# A minibinder against an OsmC family protein

The target is an OsmC family protein from Cellulophaga.

Target sequence: MNYSSAATAISRQGATIKIKQSTVAFGITAATATTLPNPAELFLGSLSACMLKNVERFSLLMDFTYTTAAITIEATRLEKPPRIDEIQYLLKIHSKDEHLNLSLLKKNIEKYGTIYNTVKEVCSITGVIEIVTE

Starting binder sequence: NKEIKEAVRELGKNPKIKQILRRIFKRRTKKVMKKVYKKKKKGESAKEDEEELQFLVELKMILYEGLF

The two are predicted to dock like this:
């Protein structure tokens, strides 16, 4: 399986990522720093998407039900050279399924996540999965 | 266990057999999930049942390749 992505930028103005039929605006100037995502935030967003996609995948494979899943991810910027490390996540899964095996789900998400495994090679990743009942 | 996974892959090439295997593994998965839940609620070890559950998940990965 091969992946592809395209992006363009206009000097001192704006930038977009185009993947299939989707576009994502992102910031390349100080003027947009508070309103558009920067590259580090997009990087964390891709990890978030990986983990949420795997919640859906393992809901089928482990045969549990859920209604919504929400994740927040934070990381630390290091210096010399600048890089991301110390990634921490909180994943909340809204489910009334008493048989959902949380510890096994966490192991599967952390084992079979393509982006997760790629990032883990160079960053520490820690986090918590919580079941939220209604 | 490698031999079982390879057999599931070969059998899963037939669409009718694939669907039968998906149903069989789904029923067994639900049963094992209930065993794990009951044992953990009692404070008992569910190690062997969790290993079976994980093996079933891995067999189903072969049968549900379109998820990734």
């Amino acid at each position: 399986m091969n992946y592809s992505s395209a992006a363009t930028a206009i000097s001192r103005q704006g930038a977009t990522i185009k993947i299939k039929q989707s576009t994502v605006a992102f910031g390349i100037t100080a003027a947009t720093a508070t309103t558009l995502p920067n590259p580090a935030e997009l990087f964390l967003g891709s990890l978030s998407a990986c983990m949420l996609k795997n919640v859906e995948r393992f809901s089928l494979l482990m045969d549990f039900t859920y209604t919504t899943a929400a994740i927040t991810i934070e990381a630390t910027r290091l210096e010399k050279p600048p890089r991301i490390d110390e990634i921490q996540y909180l994943l909340k899964i809204h489910s009334k399924d008493e048989h959902l095996n949380l510890s096994l789900l966490k192991k599967n998400i952390e084992k079979y996540g393509t982006i997760y495994n790629t990032v883990k090679e160079v960053c520490s990743i820690t986090g918590v999965i919580e079941i939220v009942t209604e | 266990n490698k031999e079982i996974k390879e057999a599931v892959r070969e059998l899963g090439k037939n669409p009718k057999i694939k669907q039968i295997l998906r149903r069989i593994f789904k029923r067994r998965t639900k049963k094992v999930m209930k065993k794990v839940y009951k044992k953990k609620k009692k404070g008992e070890s569910a190690k062997e049942d969790e290993e079976e559950l994980q093996f079933l998940v891995e067999l189903k990965m072969i049968l549900y390749e379109g998820l990734f």

All structures and binding changes described here come from computational predictions for each variant, not from measurements.

## Binder helix 2 and the helix 3 face

The first variant carries K38N, in binder helix 2, where the lysine makes no lasting contact with the target. Introduced into this binder, K38N is predicted to be neutral for binding. The asparagine also stays clear of the target, which probably explains the indifference. The starting design remains the template, the best design so far, on which each variant is built.

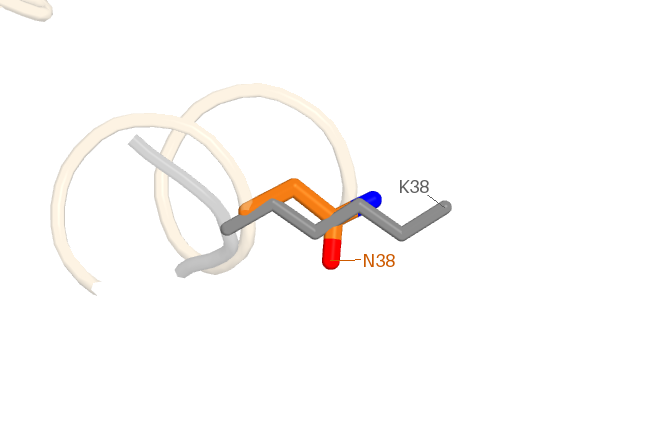
Binder mutation K38N, with the old side chain in gray and the new in orange; target residues, blue in these close-ups, are too distant to appear. The close-ups each come from a single predicted structure, whose polar contacts are dashed; the text goes by what most predictions agree on, which may be fewer bonds.

V57I enlarges a helix 3 valine that rests against target F58, L61 and M62. This variant's predicted affinity stays about level with the template's. Isoleucine keeps target F58 and M62 but loses L61, while binder M33 reaches target M62 and binder K60 forms a salt bridge with target D63. The patch seems to accept either branched hydrophobic residue, and the valine stays.

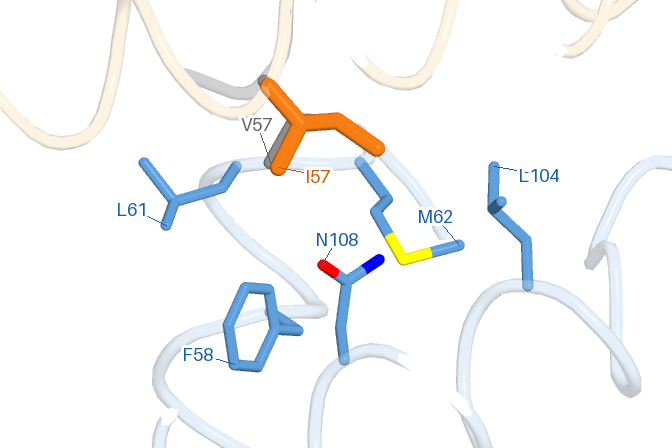
V57I with target F58, L61, M62, L104 and N108.

Y64F removes the hydroxyl from a helix 3 tyrosine lying against target L60 and L61. The computed outcome is a loss of binding. Phenylalanine only grazes target L61 and leaves L60. The tyrosine shows no hydrogen bond to the target, so its hydroxyl may instead help position the ring or extend its reach.

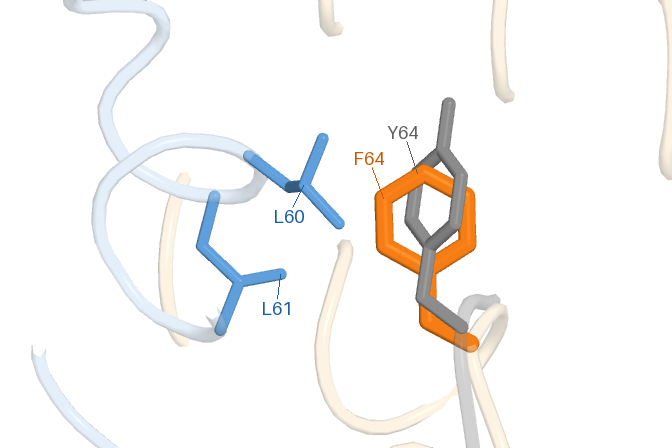
Y64F with target L60 and L61.

K60P replaces a helix 3 lysine that leans on target L61 and hydrogen-bonds to its backbone. In the prediction, this mutation strongly disfavors binding. The variant cannot be placed reliably on the target, so its contacts are unknown. Proline cannot supply the lysine's hydrogen bond, and it probably distorts a helix that carries much of the interface.

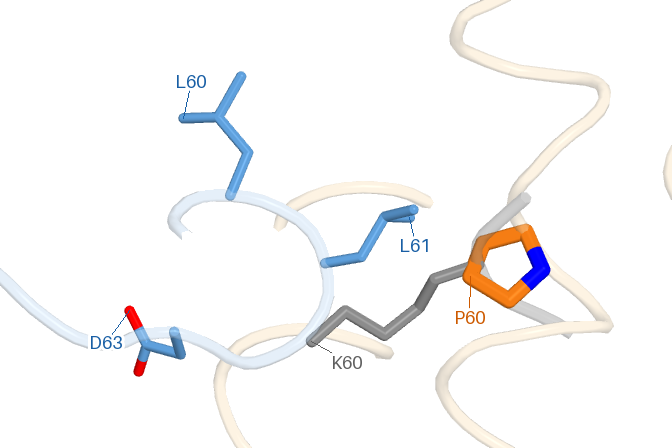
K60P with target L60, L61 and D63.

## Around target H99 and L61

K34S shortens a helix 2 lysine that touches H99, in a target loop. The modeled complex suggests essentially unchanged binding. Serine hardly reaches the histidine, implying that this contact contributes little. The template keeps its lysine.

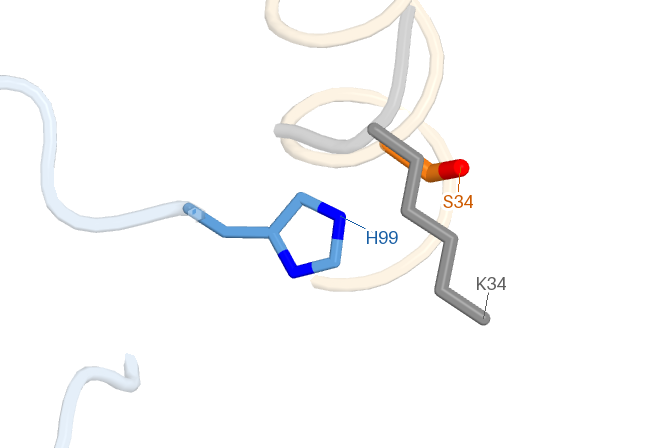
K34S with target H99.

M61Y puts an aromatic ring in place of a helix 3 methionine that nestles against target L61 and Y112. The mutation is predicted to make the binder less potent at binding the target. Tyrosine keeps both partners, adds target F58 and R57, and hydrogen-bonds to R57; binder E58 also gains a salt bridge with target K111. These richer contacts do not explain the loss, though a rigid ring may fit less comfortably than a flexible methionine.

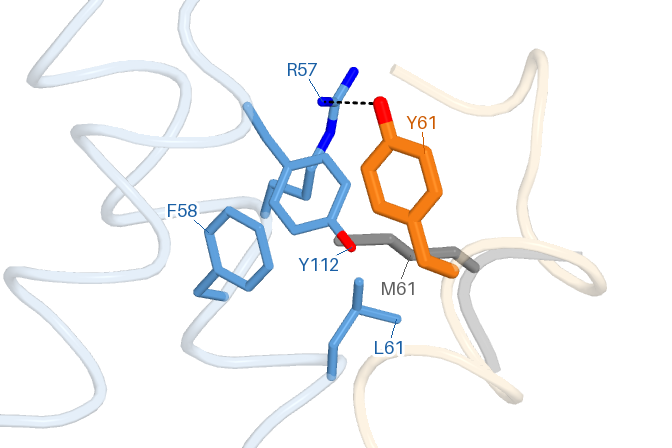
M61Y with target R57, F58, L61 and Y112.

K34R returns to the binder lysine beside target H99. Introduced into the template, it is a neutral change for predicted binding. Arginine preserves the contact and the charge but is not adopted. Together with the serine variant, it suggests a tolerant position.

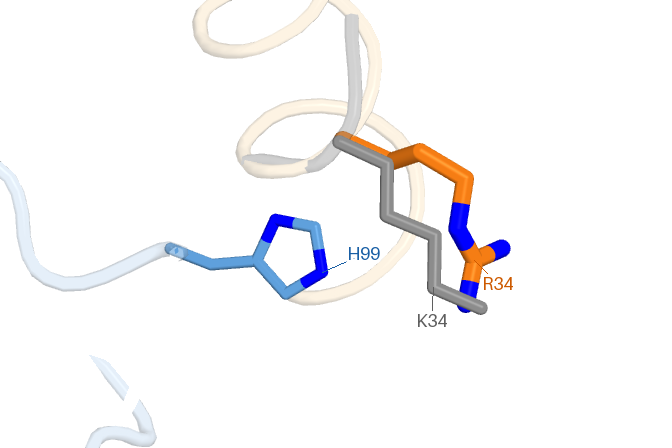
K34R with target H99.

Y64H offers a smaller, more polar ring in place of the binder tyrosine that covers target L60 and L61. Modeled affinity sinks below the template's. Histidine holds on to target L61 but, like phenylalanine, loses L60. Spanning both leucines may be what sets tyrosine apart.

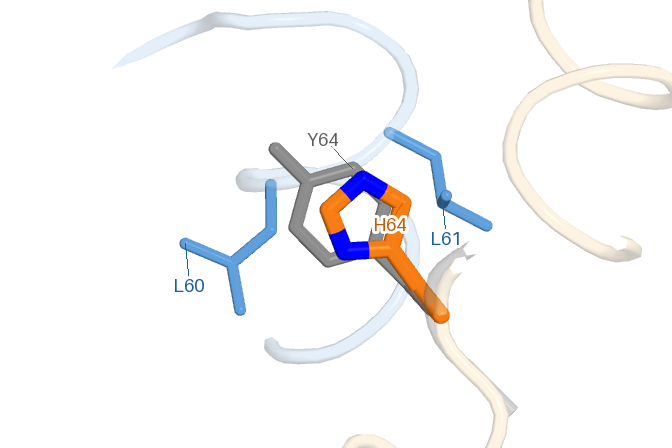
Y64H with target L60 and L61.

## The target loops and the binder's C-terminus

M33R changes a helix 2 methionine that lies against target loop residues D63 and H99. The predicted outcome is a gain in binding, and this variant becomes the template. Arginine keeps those contacts, reaches target F64, forms a salt bridge with target D97, and hydrogen-bonds to the backbone of target M62, D63 and H99. Its guanidinium group appears well suited to this cluster of carbonyls and acidic side chains. That evidently outweighs looser packing of binder K26 on target D63 and the loss of binder Y37's hydrogen bond to target E98.

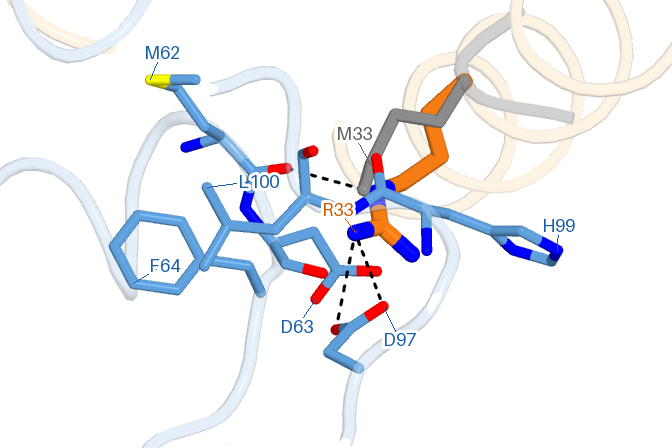
M33R with target M62, D63, F64, D97, H99 and L100.

R33L places a hydrophobic residue where the binder arginine links the two target loops. The mutation is computed to disfavor binding. Leucine still touches target D63 and H99, but the backbone hydrogen bonds and the D97 salt bridge disappear. Binder K26, T29 and K34 also lose contacts, while binder Y37 and M61 gain some. Packing alone seems a poor substitute for the polar network.

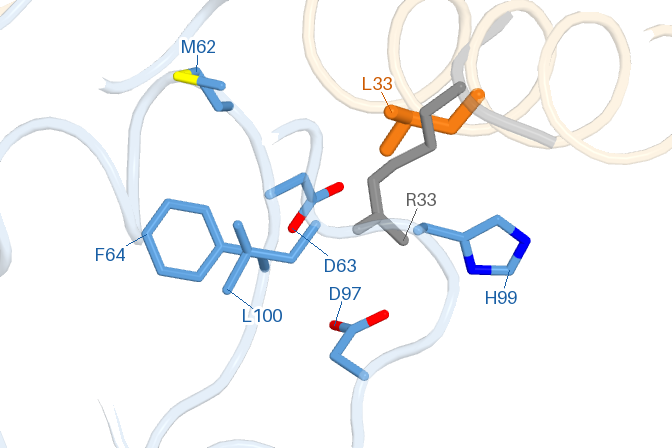
R33L with target M62, D63, F64, D97, H99 and L100.

F68W enlarges the binder's last residue, which sits against target R57 and L60 and makes a backbone hydrogen bond to target K53. The modeled complex suggests no real change in binding. Tryptophan retains the hydrogen bond and the R57 contact, trading L60 for packing against target K53 and E56. The exchange appears even, and phenylalanine is retained.

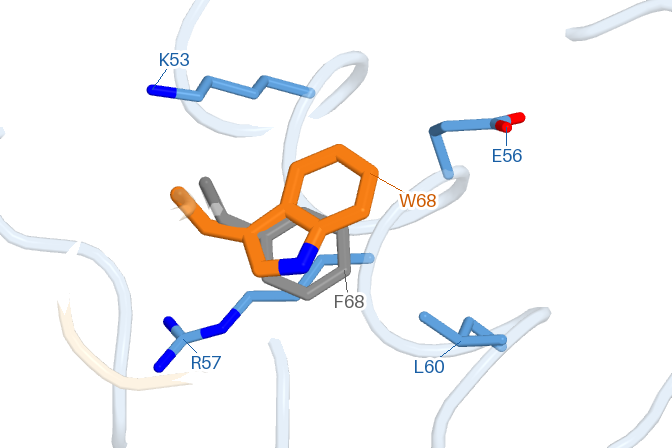
F68W with target K53, E56, R57 and L60.

R33D reverses the charge of the binder arginine that pairs with target D97 and bonds to the loop backbone. The prediction is a binder far less potent at binding the target. Aspartate touches only target H99, and binder T29 loses target M62, although binder K26 regains its packing on target D63. The short acidic side chain cannot donate the arginine's hydrogen bonds and is probably repelled by target D63 and D97, which would explain why it fares worse than leucine.

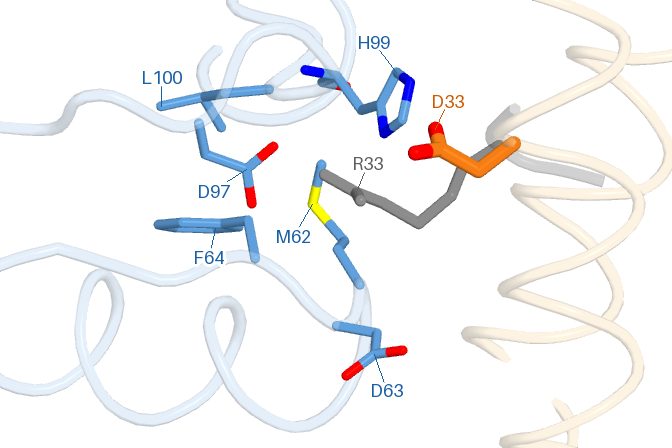
R33D with target M62, D63, F64, D97, H99 and L100.

## Target M62 and the binder's outer surface

T29V swaps hydroxyl for methyl on a helix 2 threonine that rests against target M62. Introduced into the template, it improves predicted binding, and the variant carrying both M33R and T29V becomes the new template. Valine keeps the M62 contact, and its similar size with a wholly nonpolar surface probably suits the methionine better. Helix 3 may also contribute: binder E58 gains a salt bridge with target K111, binder K60 a hydrogen bond to the backbone of target L60, and binder M61 a contact with target F58.

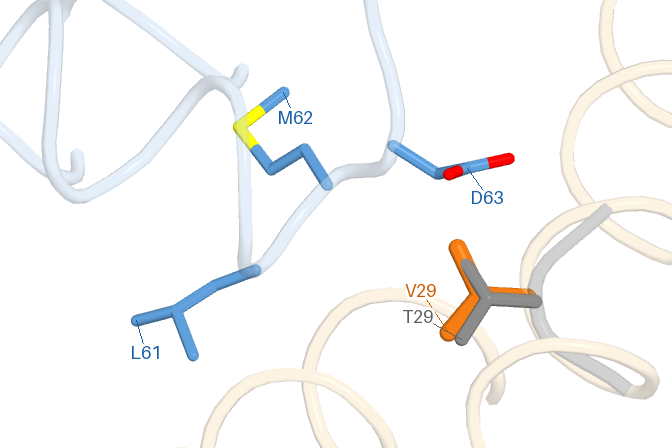
T29V with target L61, M62 and D63.

E44K reverses a charge in the binder loop between helices 2 and 3, where the glutamate has no persistent target partner. Predicted affinity stays close to the template's. Lysine finds no partner either, so charge here seems to matter little, and the mutation is not kept.

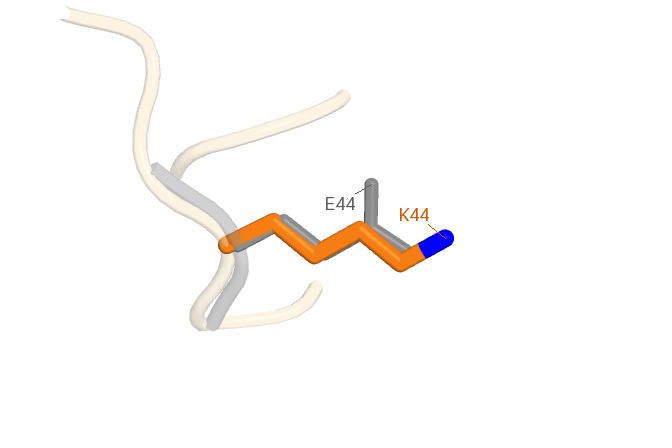
E44K, with no target residue near enough to show.

V29Y introduces a large ring in place of the binder valine against target M62. The computed outcome is a large loss of binding. Tyrosine still touches M62, but binder R33 loses its salt bridge with target D97 and its packing on target D63 and F64. Binder R33 and K30 now form salt bridges with D63, apparently without compensating. The ring probably crowds the site and shifts the arginine one helical turn away.

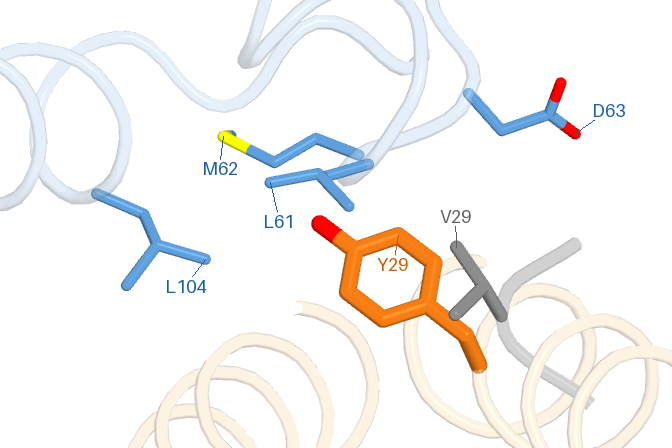
V29Y with target L61, M62, D63 and L104.

K18R alters a helix 2 lysine that has no stable contact with the target. Its predicted influence on binding is neutral. Arginine likewise stays off the interface, and although binder M61 loses its contact with target L61, this has no evident cost. The template is unchanged.

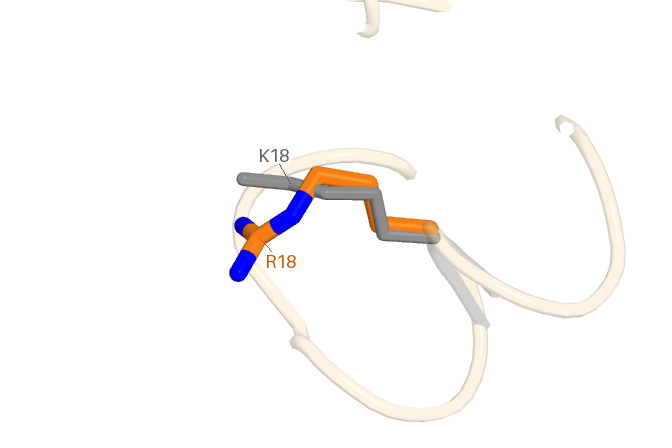
K18R, with no target residue near enough to show.

## The interface as a whole

The best design carries T29V and M33R. Its interface is modeled with confidence, and its predicted binding is far better than the starting design's.

Final binder sequence: NKEIKEAVRELGKNPKIKQILRRIFKRRVKKVRKKVYKKKKKGESAKEDEEELQFLVELKMILYEGLF

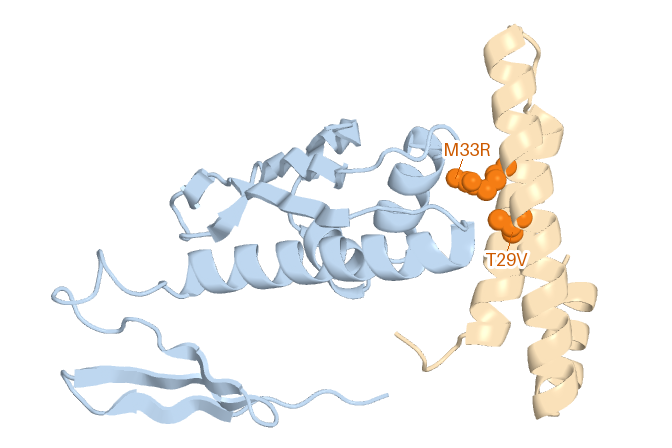
The final complex, with the target in pale blue, the binder in pale orange and the side chains that differ from the start as orange spheres.

The predictions favor a binder that joins a polar anchor to a closely fitted hydrophobic face. On helix 2, they favor arginine at position 33, pairing with target D97 and hydrogen-bonding to the loop backbone, and a compact nonpolar valine at position 29 against target M62.

On helix 3, they favor valine or isoleucine at position 57, methionine at 61 and tyrosine at 64, together covering target F58, L60, L61, M62 and Y112. Binder K60 adds hydrogen bonds to the target backbone, and either phenylalanine or tryptophan serves at position 68. Binder E50, Q54 and E58 make polar contacts with target N101, N108, K111 and Y112, but their importance is untested.

Binder positions 18, 34, 38 and 44 tolerate the mutations tried. The predictions argue against phenylalanine or histidine at 64, tyrosine at 61 and leucine at 33, and most strongly against an acid at 33, a bulky ring at 29 and proline at 60.